Interviewer: The target is a bacterial aldehyde-activating protein, with this sequence: MTKRTAACSCGQLHLACNGEPVRISICHCLECQKRTGSIFGAQARYPREQVTIEGDSSQWTRRGDSGESATFHFCPTCGATVYWEPNAMPGFVSVAVGAFADPAFPPPYVSVYEERVHPWALALGELPLERHF

The starting nanobody binder is: DVQLVESGGGLVQPGGSLRLSCAASGFTISDSEMGWFRQAPGKEREFIGAIFWRTSYKFYAISEKGRFTISRDNSKNTLYLQMNSLRPEDTAVYYCAKDRGEAEFTEDFVDYWGQGTLVTVSS

Backbone model:
């Protein structure tokens, strides 16, 4: 059974994630952009029983159009948001893909709220970027 | 055009079994998050269970766990709900649903509904 560890930047808030996630997605909505400070959010959803959580977290509950949408857990020491609990899906935990710090993490296969996308983000390999290795 | 057509409902005695079918057209069910809901008379529509398309992971509302089984036949583009050990409180209109893509399975996130099939469990 696969095991992956997700953690905040300082390491004190961390998750042991067993098996495979049931869903890997990117979300372009403006709230995910604000939350991450980036151009989209990338997350993996796990059944709660596959996840062991350790460390302290601070919480913030975001309200959506139909009420509370999710409760976000972030490290009180370093500020990194590691996981959240969608209110509509109480048996699941969403984990920030970046918190795994693993370029071999499986790619997303769902993209939502693309009406909010930064268009260049869908074609990064085509941008005339100065590349450094 | 996306359509979902439920069938298999009817009158059944307590303790009996039924298998509901949801024939889908206009999309491929193996590429979609699919679920079942029901609505008892005078109550809000409630979630029964769902299947995630990529992993085929199934999950169920706690009260229905163990009695109901979701399956799909990709060659027939059909979703199924096997219901066993039926009780009078299972009497409801049963709906097949295609999620909009967020996989949250609330009325706000369902993209398409079937018209429903009535299941009556006589006491």
């Amino acid at each position: 059974m696969t095991k992956r560890t997700a953690a905040c930047s300082c390491g004190q808030l961390h998750l042991a994630c067993n098996g495979e996630p049931v869903r890997i997605s990117i979300c372009h909505c403006l709230e995910c952009q604000k939350r991450t400070g980036s151009i989209f959010g990338a997350q993996a959803r796990y059944p709660r029983e596959q996840v062991t959580i350790e460390g302290d977290s601070s919480q913030w509950t975001r309200r959506g159009d139909s009420g509370e949408s999710a409760t976000f857990h972030f490290c009180p020491t370093c500020g990194a948001t590691v996981y959240w609990e969608p209110n509509a899906m109480p048996g699941f935990v969403s984990v920030a893909v970046g918190a795994f710090a693993d370029p071999a993490f499986p790619p997303p296969y769902v993209s939502v709220y693309e009406e909010r996308v930064h268009p260049w983000a869908l074609a990064l390999g085509e941008l005339p970027l100065e590349r450094h290795f | 055009d996306v359509q979902l057509v439920e069938s298999g409902g009817g009158l059944v005695q307590p303790g009996g079994s039924l298998r509901l079918s949801c024939a889908a057209s206009g999309f491929t069910i193996s590429d979609s998050e699919m679920g079942w809901f029901r609505q008892a008379p005078g109550k809000e529509r409630e979630f029964i269970g769902a299947i995630f398309w990529r992993t085929s992971y199934k999950f169920y509302a706690i009260s229905e766990k163990g009695r109901f089984t979701i399956s799909r036949d990709n060659s027939k583009n059909t979703l199924y709900l096997q219901m066993n050990s039926l009780r009078p409180e299972d009497t409801a209109v049963y709906y097949c649903a295609k999620d909009r893509g967020e996989a949250e399975f609330t009325e706000d996130f369902v993209d398409y509904w079937g018209q429903g099939t009535l299941v009556t469990v006589s006491s």

Designer: All the structures and changes in binding here come from computation, not measurement.

Interviewer: Numbering sequentially along each chain, what does p.Phe52Tyr do in the binder's CDR2?

Designer: It is predicted to leave binding about the same, so the starting design remains the current lead. Phe52 rests against target Val22 and Phe92. The mutant has no reliable modelled placement, so what the added hydroxyl does is unclear.

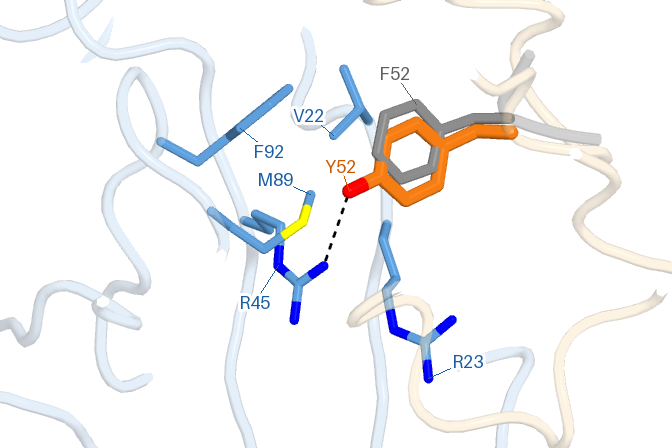
Binder p.Phe52Tyr, with the old side chain gray, the new one orange, and target Val22, Arg23, Arg45, Met89 and Phe92 blue. The close-ups each come from a single predicted structure, whose polar contacts are dashed; the text goes by what most predictions agree on, which may be fewer bonds.

Interviewer: What about p.Glu102Val in CDR3?

Designer: This mutation is predicted to boost binding and is carried forward. Glutamate lies against target Tyr113 and hydrogen-bonds to it, while its backbone bonds to target Arg45. Valine keeps just the packing on Tyr113, suggesting that a compact nonpolar group suits this aromatic neighbour better than a charge.

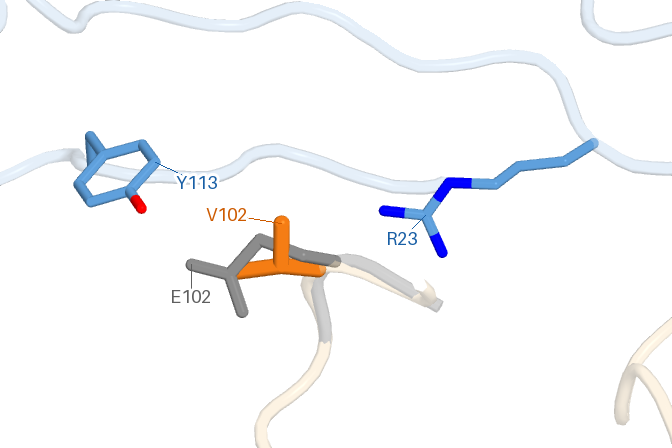
Binder p.Glu102Val beside target Arg23 and Tyr113.

Interviewer: How does p.Trp53Phe in CDR2 compare with that lead?

Designer: It boosts predicted binding, giving a new lead. Tryptophan only grazes target Tyr109 and Val110, whereas phenylalanine settles against both, and binder Phe52 gains contact with target Arg23. The smaller ring probably fits this surface better.

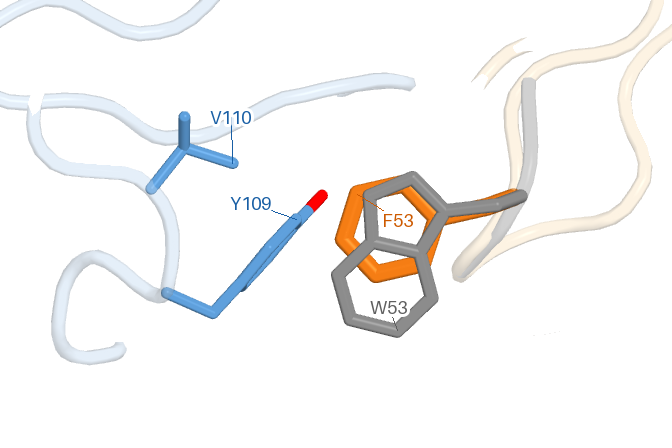
Binder p.Trp53Phe with target Tyr109 and Val110.

Interviewer: And p.Glu104Tyr in CDR3?

Designer: A boost in binding is predicted, and this mutant becomes the current lead. Glutamate skims target Glu68, Pro86, Ala88 and Met89; tyrosine packs against the latter three and Arg45. Binder Phe52 also reaches target Arg45, and binder Thr55 hydrogen-bonds to the backbone of target Val22. This largely nonpolar patch seems to prefer an uncharged partner.

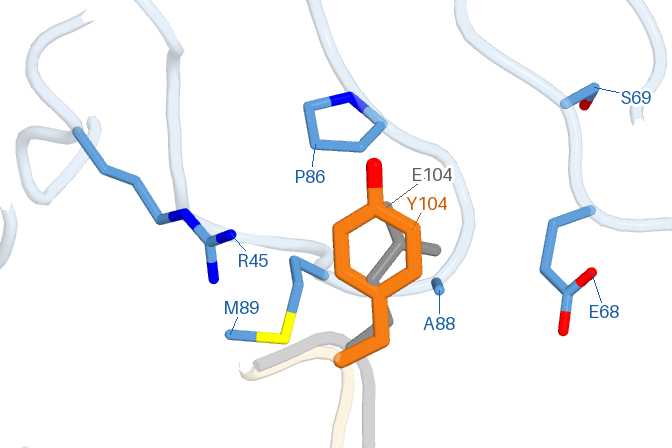
Binder p.Glu104Tyr among target Arg45, Glu68, Ser69, Pro86, Ala88 and Met89.

Interviewer: What happens with p.Val110Ile in the binder's CDR3?

Designer: Predicted binding is essentially unchanged, and the lead keeps valine. Neither side chain makes a lasting contact with the target, so the extra carbon apparently has little to act on.

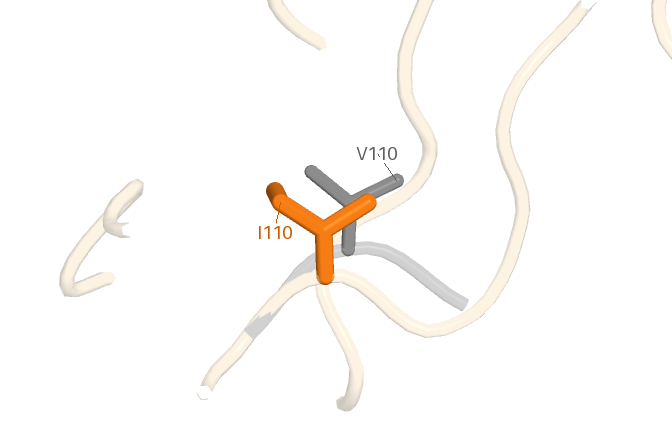
Binder p.Val110Ile, with no target residue near enough to draw.

Interviewer: What does p.Phe59Ile do in CDR2?

Designer: It is predicted to diminish binding, so phenylalanine stays. Both residues contact target Met89 and Phe92, but with isoleucine, binder Phe52 loses its contact with target Arg45. A flat ring may support the surrounding packing better than a branched chain.

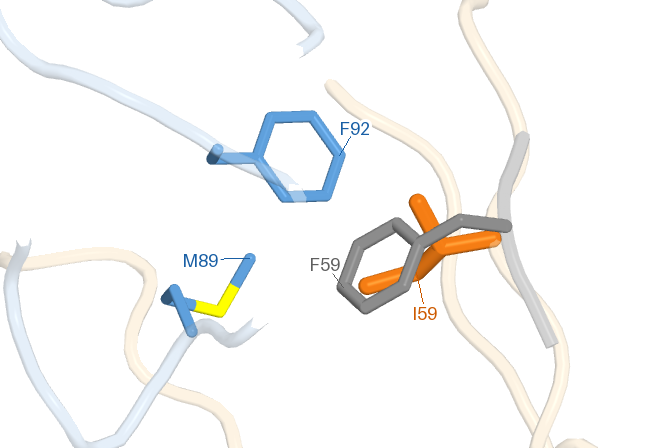
Binder p.Phe59Ile beside target Met89 and Phe92.

Interviewer: And p.Phe52Gly, in the same loop?

Designer: That is predicted to diminish binding sharply and is dropped. In the current lead, Phe52 touches target Val22, Arg23, Arg45 and Phe92. The mutant cannot be placed with confidence, but removing the whole side chain would plausibly leave a gap among these residues.

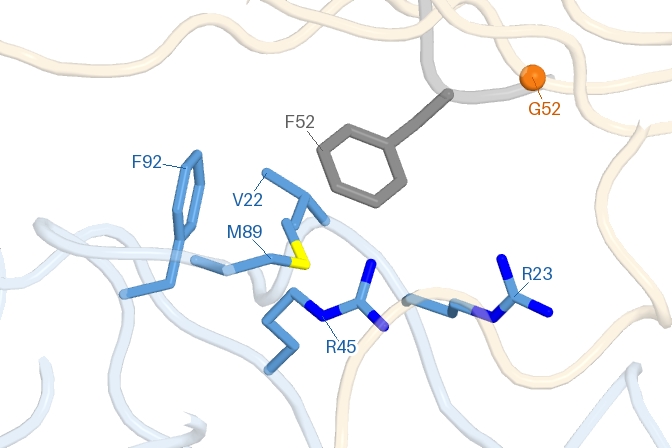
Binder p.Phe52Gly with target Val22, Arg23, Arg45, Met89 and Phe92.

Interviewer: How does p.Phe52Leu fare?

Designer: Predicted binding is again greatly diminished, and the lead stands. Of the ring's target partners, leucine retains only Val22, and binder Phe105 loses target Met89. Since tyrosine is tolerated in the starting design, this position appears to need an aromatic ring, beyond simple hydrophobicity.

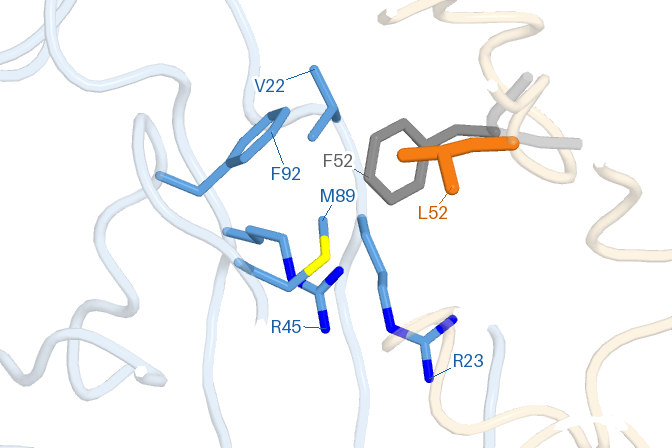
Binder p.Phe52Leu among target Val22, Arg23, Arg45, Met89 and Phe92.

Interviewer: What about p.Ala103Gln in CDR3?

Designer: It is predicted to diminish binding severely, so alanine remains. Ala103 sits against target Arg23 while its backbone hydrogen-bonds to target Arg45. Glutamine may be too long for such a close approach, though there is no dependable structure of the mutant to confirm that.

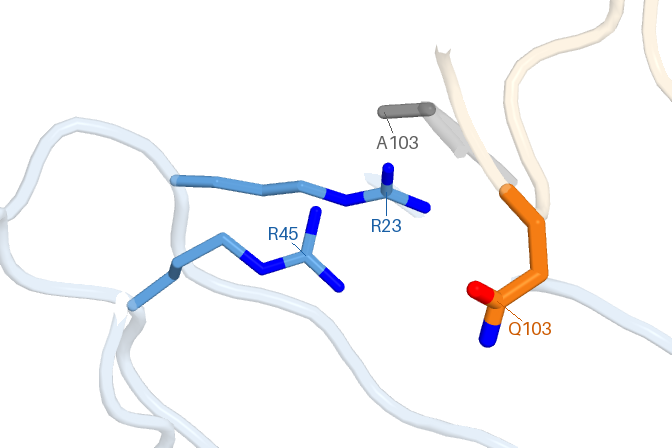
Binder p.Ala103Gln beside target Arg23 and Arg45.

Interviewer: And next door, p.Tyr104Asp?

Designer: Modelled binding is strongly diminished, and the mutation is set aside. Aspartate forms a salt bridge with target Arg45 but gives up tyrosine's packing there and on target Pro86, Ala88 and Met89. The binder shifts, and a backbone hydrogen bond that its Val102 makes to target Arg45 in the current lead disappears. The charge pair evidently does not make up for these losses.

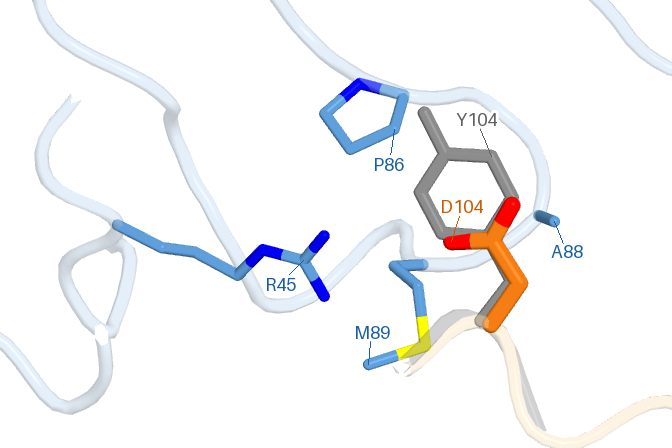
Binder p.Tyr104Asp with target Arg45, Pro86, Ala88 and Met89.

Interviewer: What comes of p.Arg100Met in CDR3?

Designer: This mutation is predicted to diminish binding greatly, so arginine is retained. The contacts do not explain why: Arg100 has no consistent target partner, and the mutant's placement is uncertain. Arginine might help shape the loop, but that is conjecture.

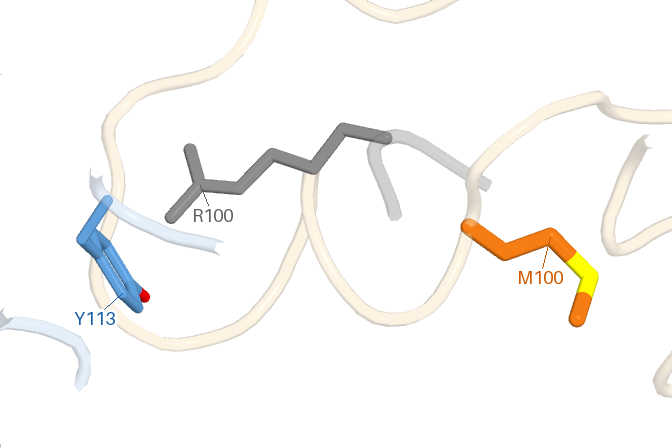
Binder p.Arg100Met, laid onto the earlier design's pose, near target Tyr113.

Interviewer: Back in CDR2, what does p.Tyr57Met do?

Designer: It diminishes predicted binding by a wide margin and is not kept. Methionine still touches target Val22, Pro47 and Phe92, but lacks tyrosine's hydrogen bond to target Glu49. Binder Phe52 also loses target Arg45, and binder Thr55 its bond to the target Val22 backbone. Tyrosine's rigid ring and hydroxyl may together hold the loop in place.

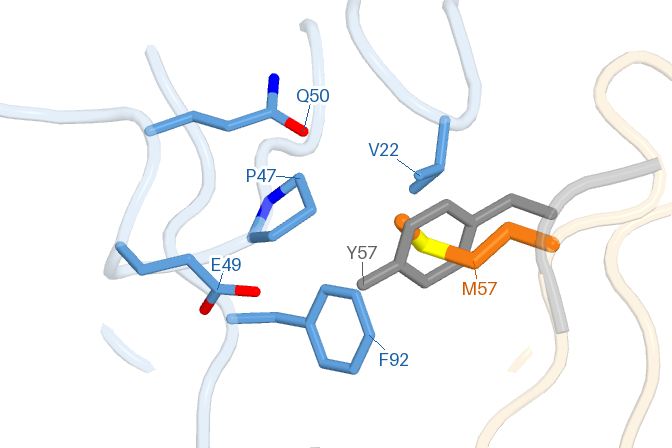
Binder p.Tyr57Met among target Val22, Pro47, Glu49, Gln50 and Phe92.

Interviewer: How about p.Gly101Gln in CDR3?

Designer: Little change in binding is predicted, and glycine stays. Both residues hydrogen-bond to target Arg23 through their backbone, which probably explains why the side chain makes so little difference.

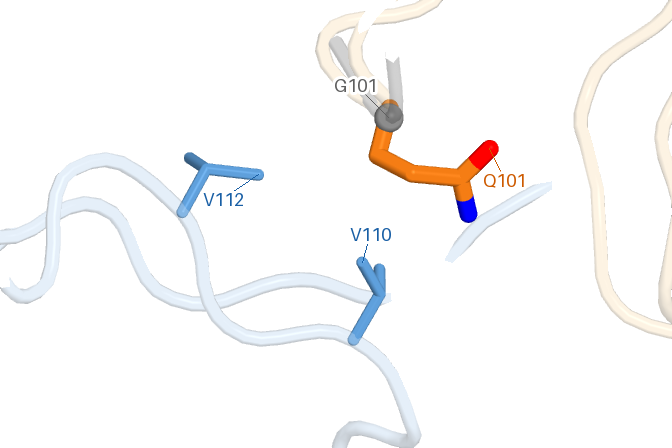
Binder p.Gly101Gln near target Val110 and Val112.

Interviewer: And p.Phe109Asn, further along that loop?

Designer: Predicted binding holds about level, leaving the lead as it is. Phenylalanine leans on target Glu68, while asparagine only brushes target Ser66 and Glu68. Binder Thr106 gains a hydrogen bond to that glutamate, perhaps offsetting the lost packing.

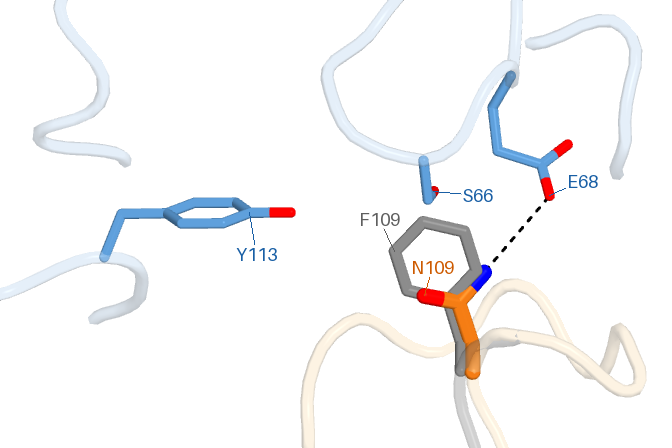
Binder p.Phe109Asn with target Ser66, Glu68 and Tyr113.

Interviewer: What does p.Ala103Leu do in CDR3?

Designer: It is predicted to diminish binding steeply and is discarded. Leucine keeps alanine's contacts with target Arg23 and Arg45 and adds target Met89. However, binder Phe52 and Val102 lose their contacts with target Arg45, and binder Thr55 its bond to target Val22. Extra bulk seems to gain one contact by disturbing its neighbours, which would also fit the glutamine result.

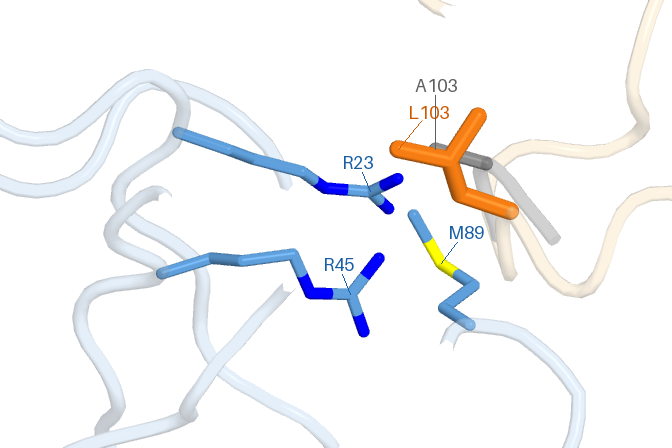
Binder p.Ala103Leu beside target Arg23, Arg45 and Met89.

Interviewer: What about the CDR3 pair p.Ala103Gly/p.Tyr104Asp?

Designer: Together they are predicted to diminish binding, so neither is adopted. Glycine keeps the backbone bond to target Arg45 but loses the packing on target Arg23. Aspartate pairs with Arg45 and touches target Met89, without tyrosine's reach to target Pro86 and Ala88. Binder Phe52 trades Arg45 for Met89, while binder Val102 loses Arg45 and binder Phe105 loses Met89. The setback is smaller than with p.Tyr104Asp alone, so glycine may help accommodate the aspartate.

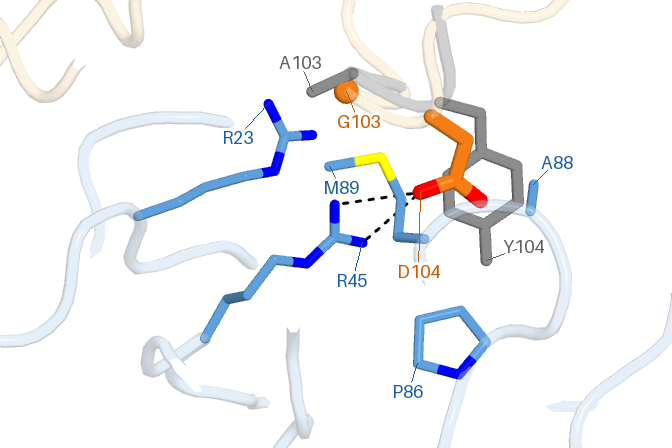
Binder p.Ala103Gly/p.Tyr104Asp with target Arg23, Arg45, Pro86, Ala88 and Met89.

Interviewer: And p.Phe59Leu/p.Phe105Leu, spanning CDR2 and CDR3?

Designer: Predicted binding is heavily diminished, and the lead keeps both rings. Each touches target Met89, and Phe59 also meets target Phe92. Leucines may cover this hydrophobic surface less well, but the mutant has no trustworthy placement, and the effects of the two mutations cannot be separated.

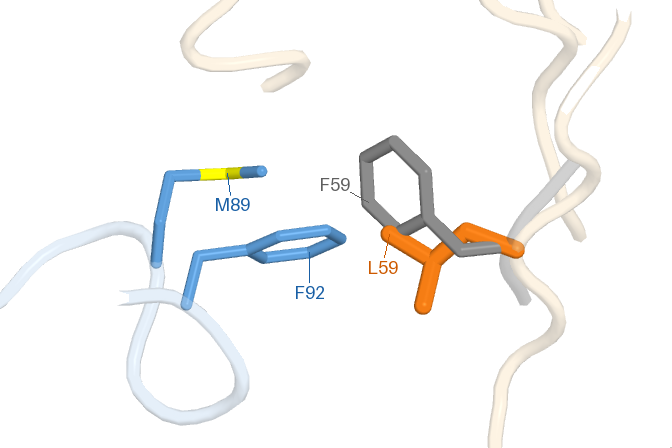
Binder p.Phe59Leu beside target Met89 and Phe92.

Interviewer: How does p.Asp31Asn/p.Tyr104Ile fare, in CDR1 and CDR3?

Designer: The pair is predicted to boost binding and becomes the current lead. Neither residue at binder position 31 engages the target steadily. Isoleucine only lightly touches target Arg45, Pro86, Ala88 and Met89, where tyrosine packs, but binder Val102 gains target Val112. These contacts do not clearly explain the gain, and neither mutation can be credited alone.

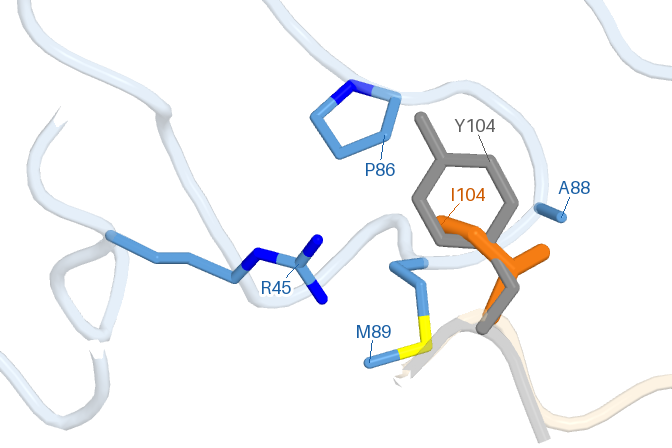
Binder p.Tyr104Ile with target Arg45, Pro86, Ala88 and Met89.

Interviewer: Which design ranks best overall?

Designer: That one, carrying p.Asp31Asn/p.Trp53Phe/p.Glu102Val/p.Glu104Ile relative to the start. The combination is predicted to boost binding greatly, and its interface is modelled with confidence. Its sequence is: DVQLVESGGGLVQPGGSLRLSCAASGFTISNSEMGWFRQAPGKEREFIGAIFFRTSYKFYAISEKGRFTISRDNSKNTLYLQMNSLRPEDTAVYYCAKDRGVAIFTEDFVDYWGQGTLVTVSS

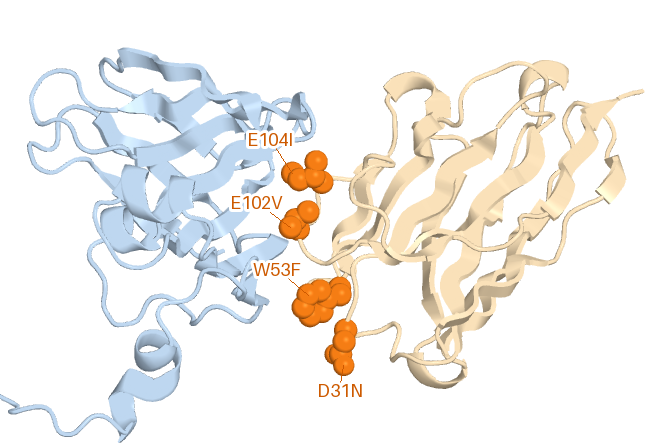
The whole final complex, with the target pale blue, the binder pale orange and side chains that differ from the start as orange spheres.

Interviewer: What does this target want from a binder?

Designer: The predictions favor an aromatic CDR2. Binder Phe52 covers target Val22, Arg23, Arg45 and Phe92; binder Tyr57 combines packing with a hydrogen bond to target Glu49; and binder Phe59 meets target Met89 and Phe92. At binder position 53, phenylalanine suits target Tyr109 and Val110 better than tryptophan does.

In CDR3, they favor valine at 102 against target Val112 and Tyr113, a small alanine at 103, and an uncharged, hydrophobic residue at 104: tyrosine, or isoleucine alongside Asn31. The modelled polar anchors include binder Glu33's salt bridge to target Arg23, binder Thr55's bond to the target Val22 backbone, and backbone bonds from binder positions 101 and 103 to target Arg23 and Arg45, respectively.

Binder positions 101, 109 and 110 tolerate the substitutions tried. The predictions argue against removing the binder's rings at 52, 57 or 59, adding bulk at 103, placing acidic residues at 102 or 104, or swapping Arg100 for methionine.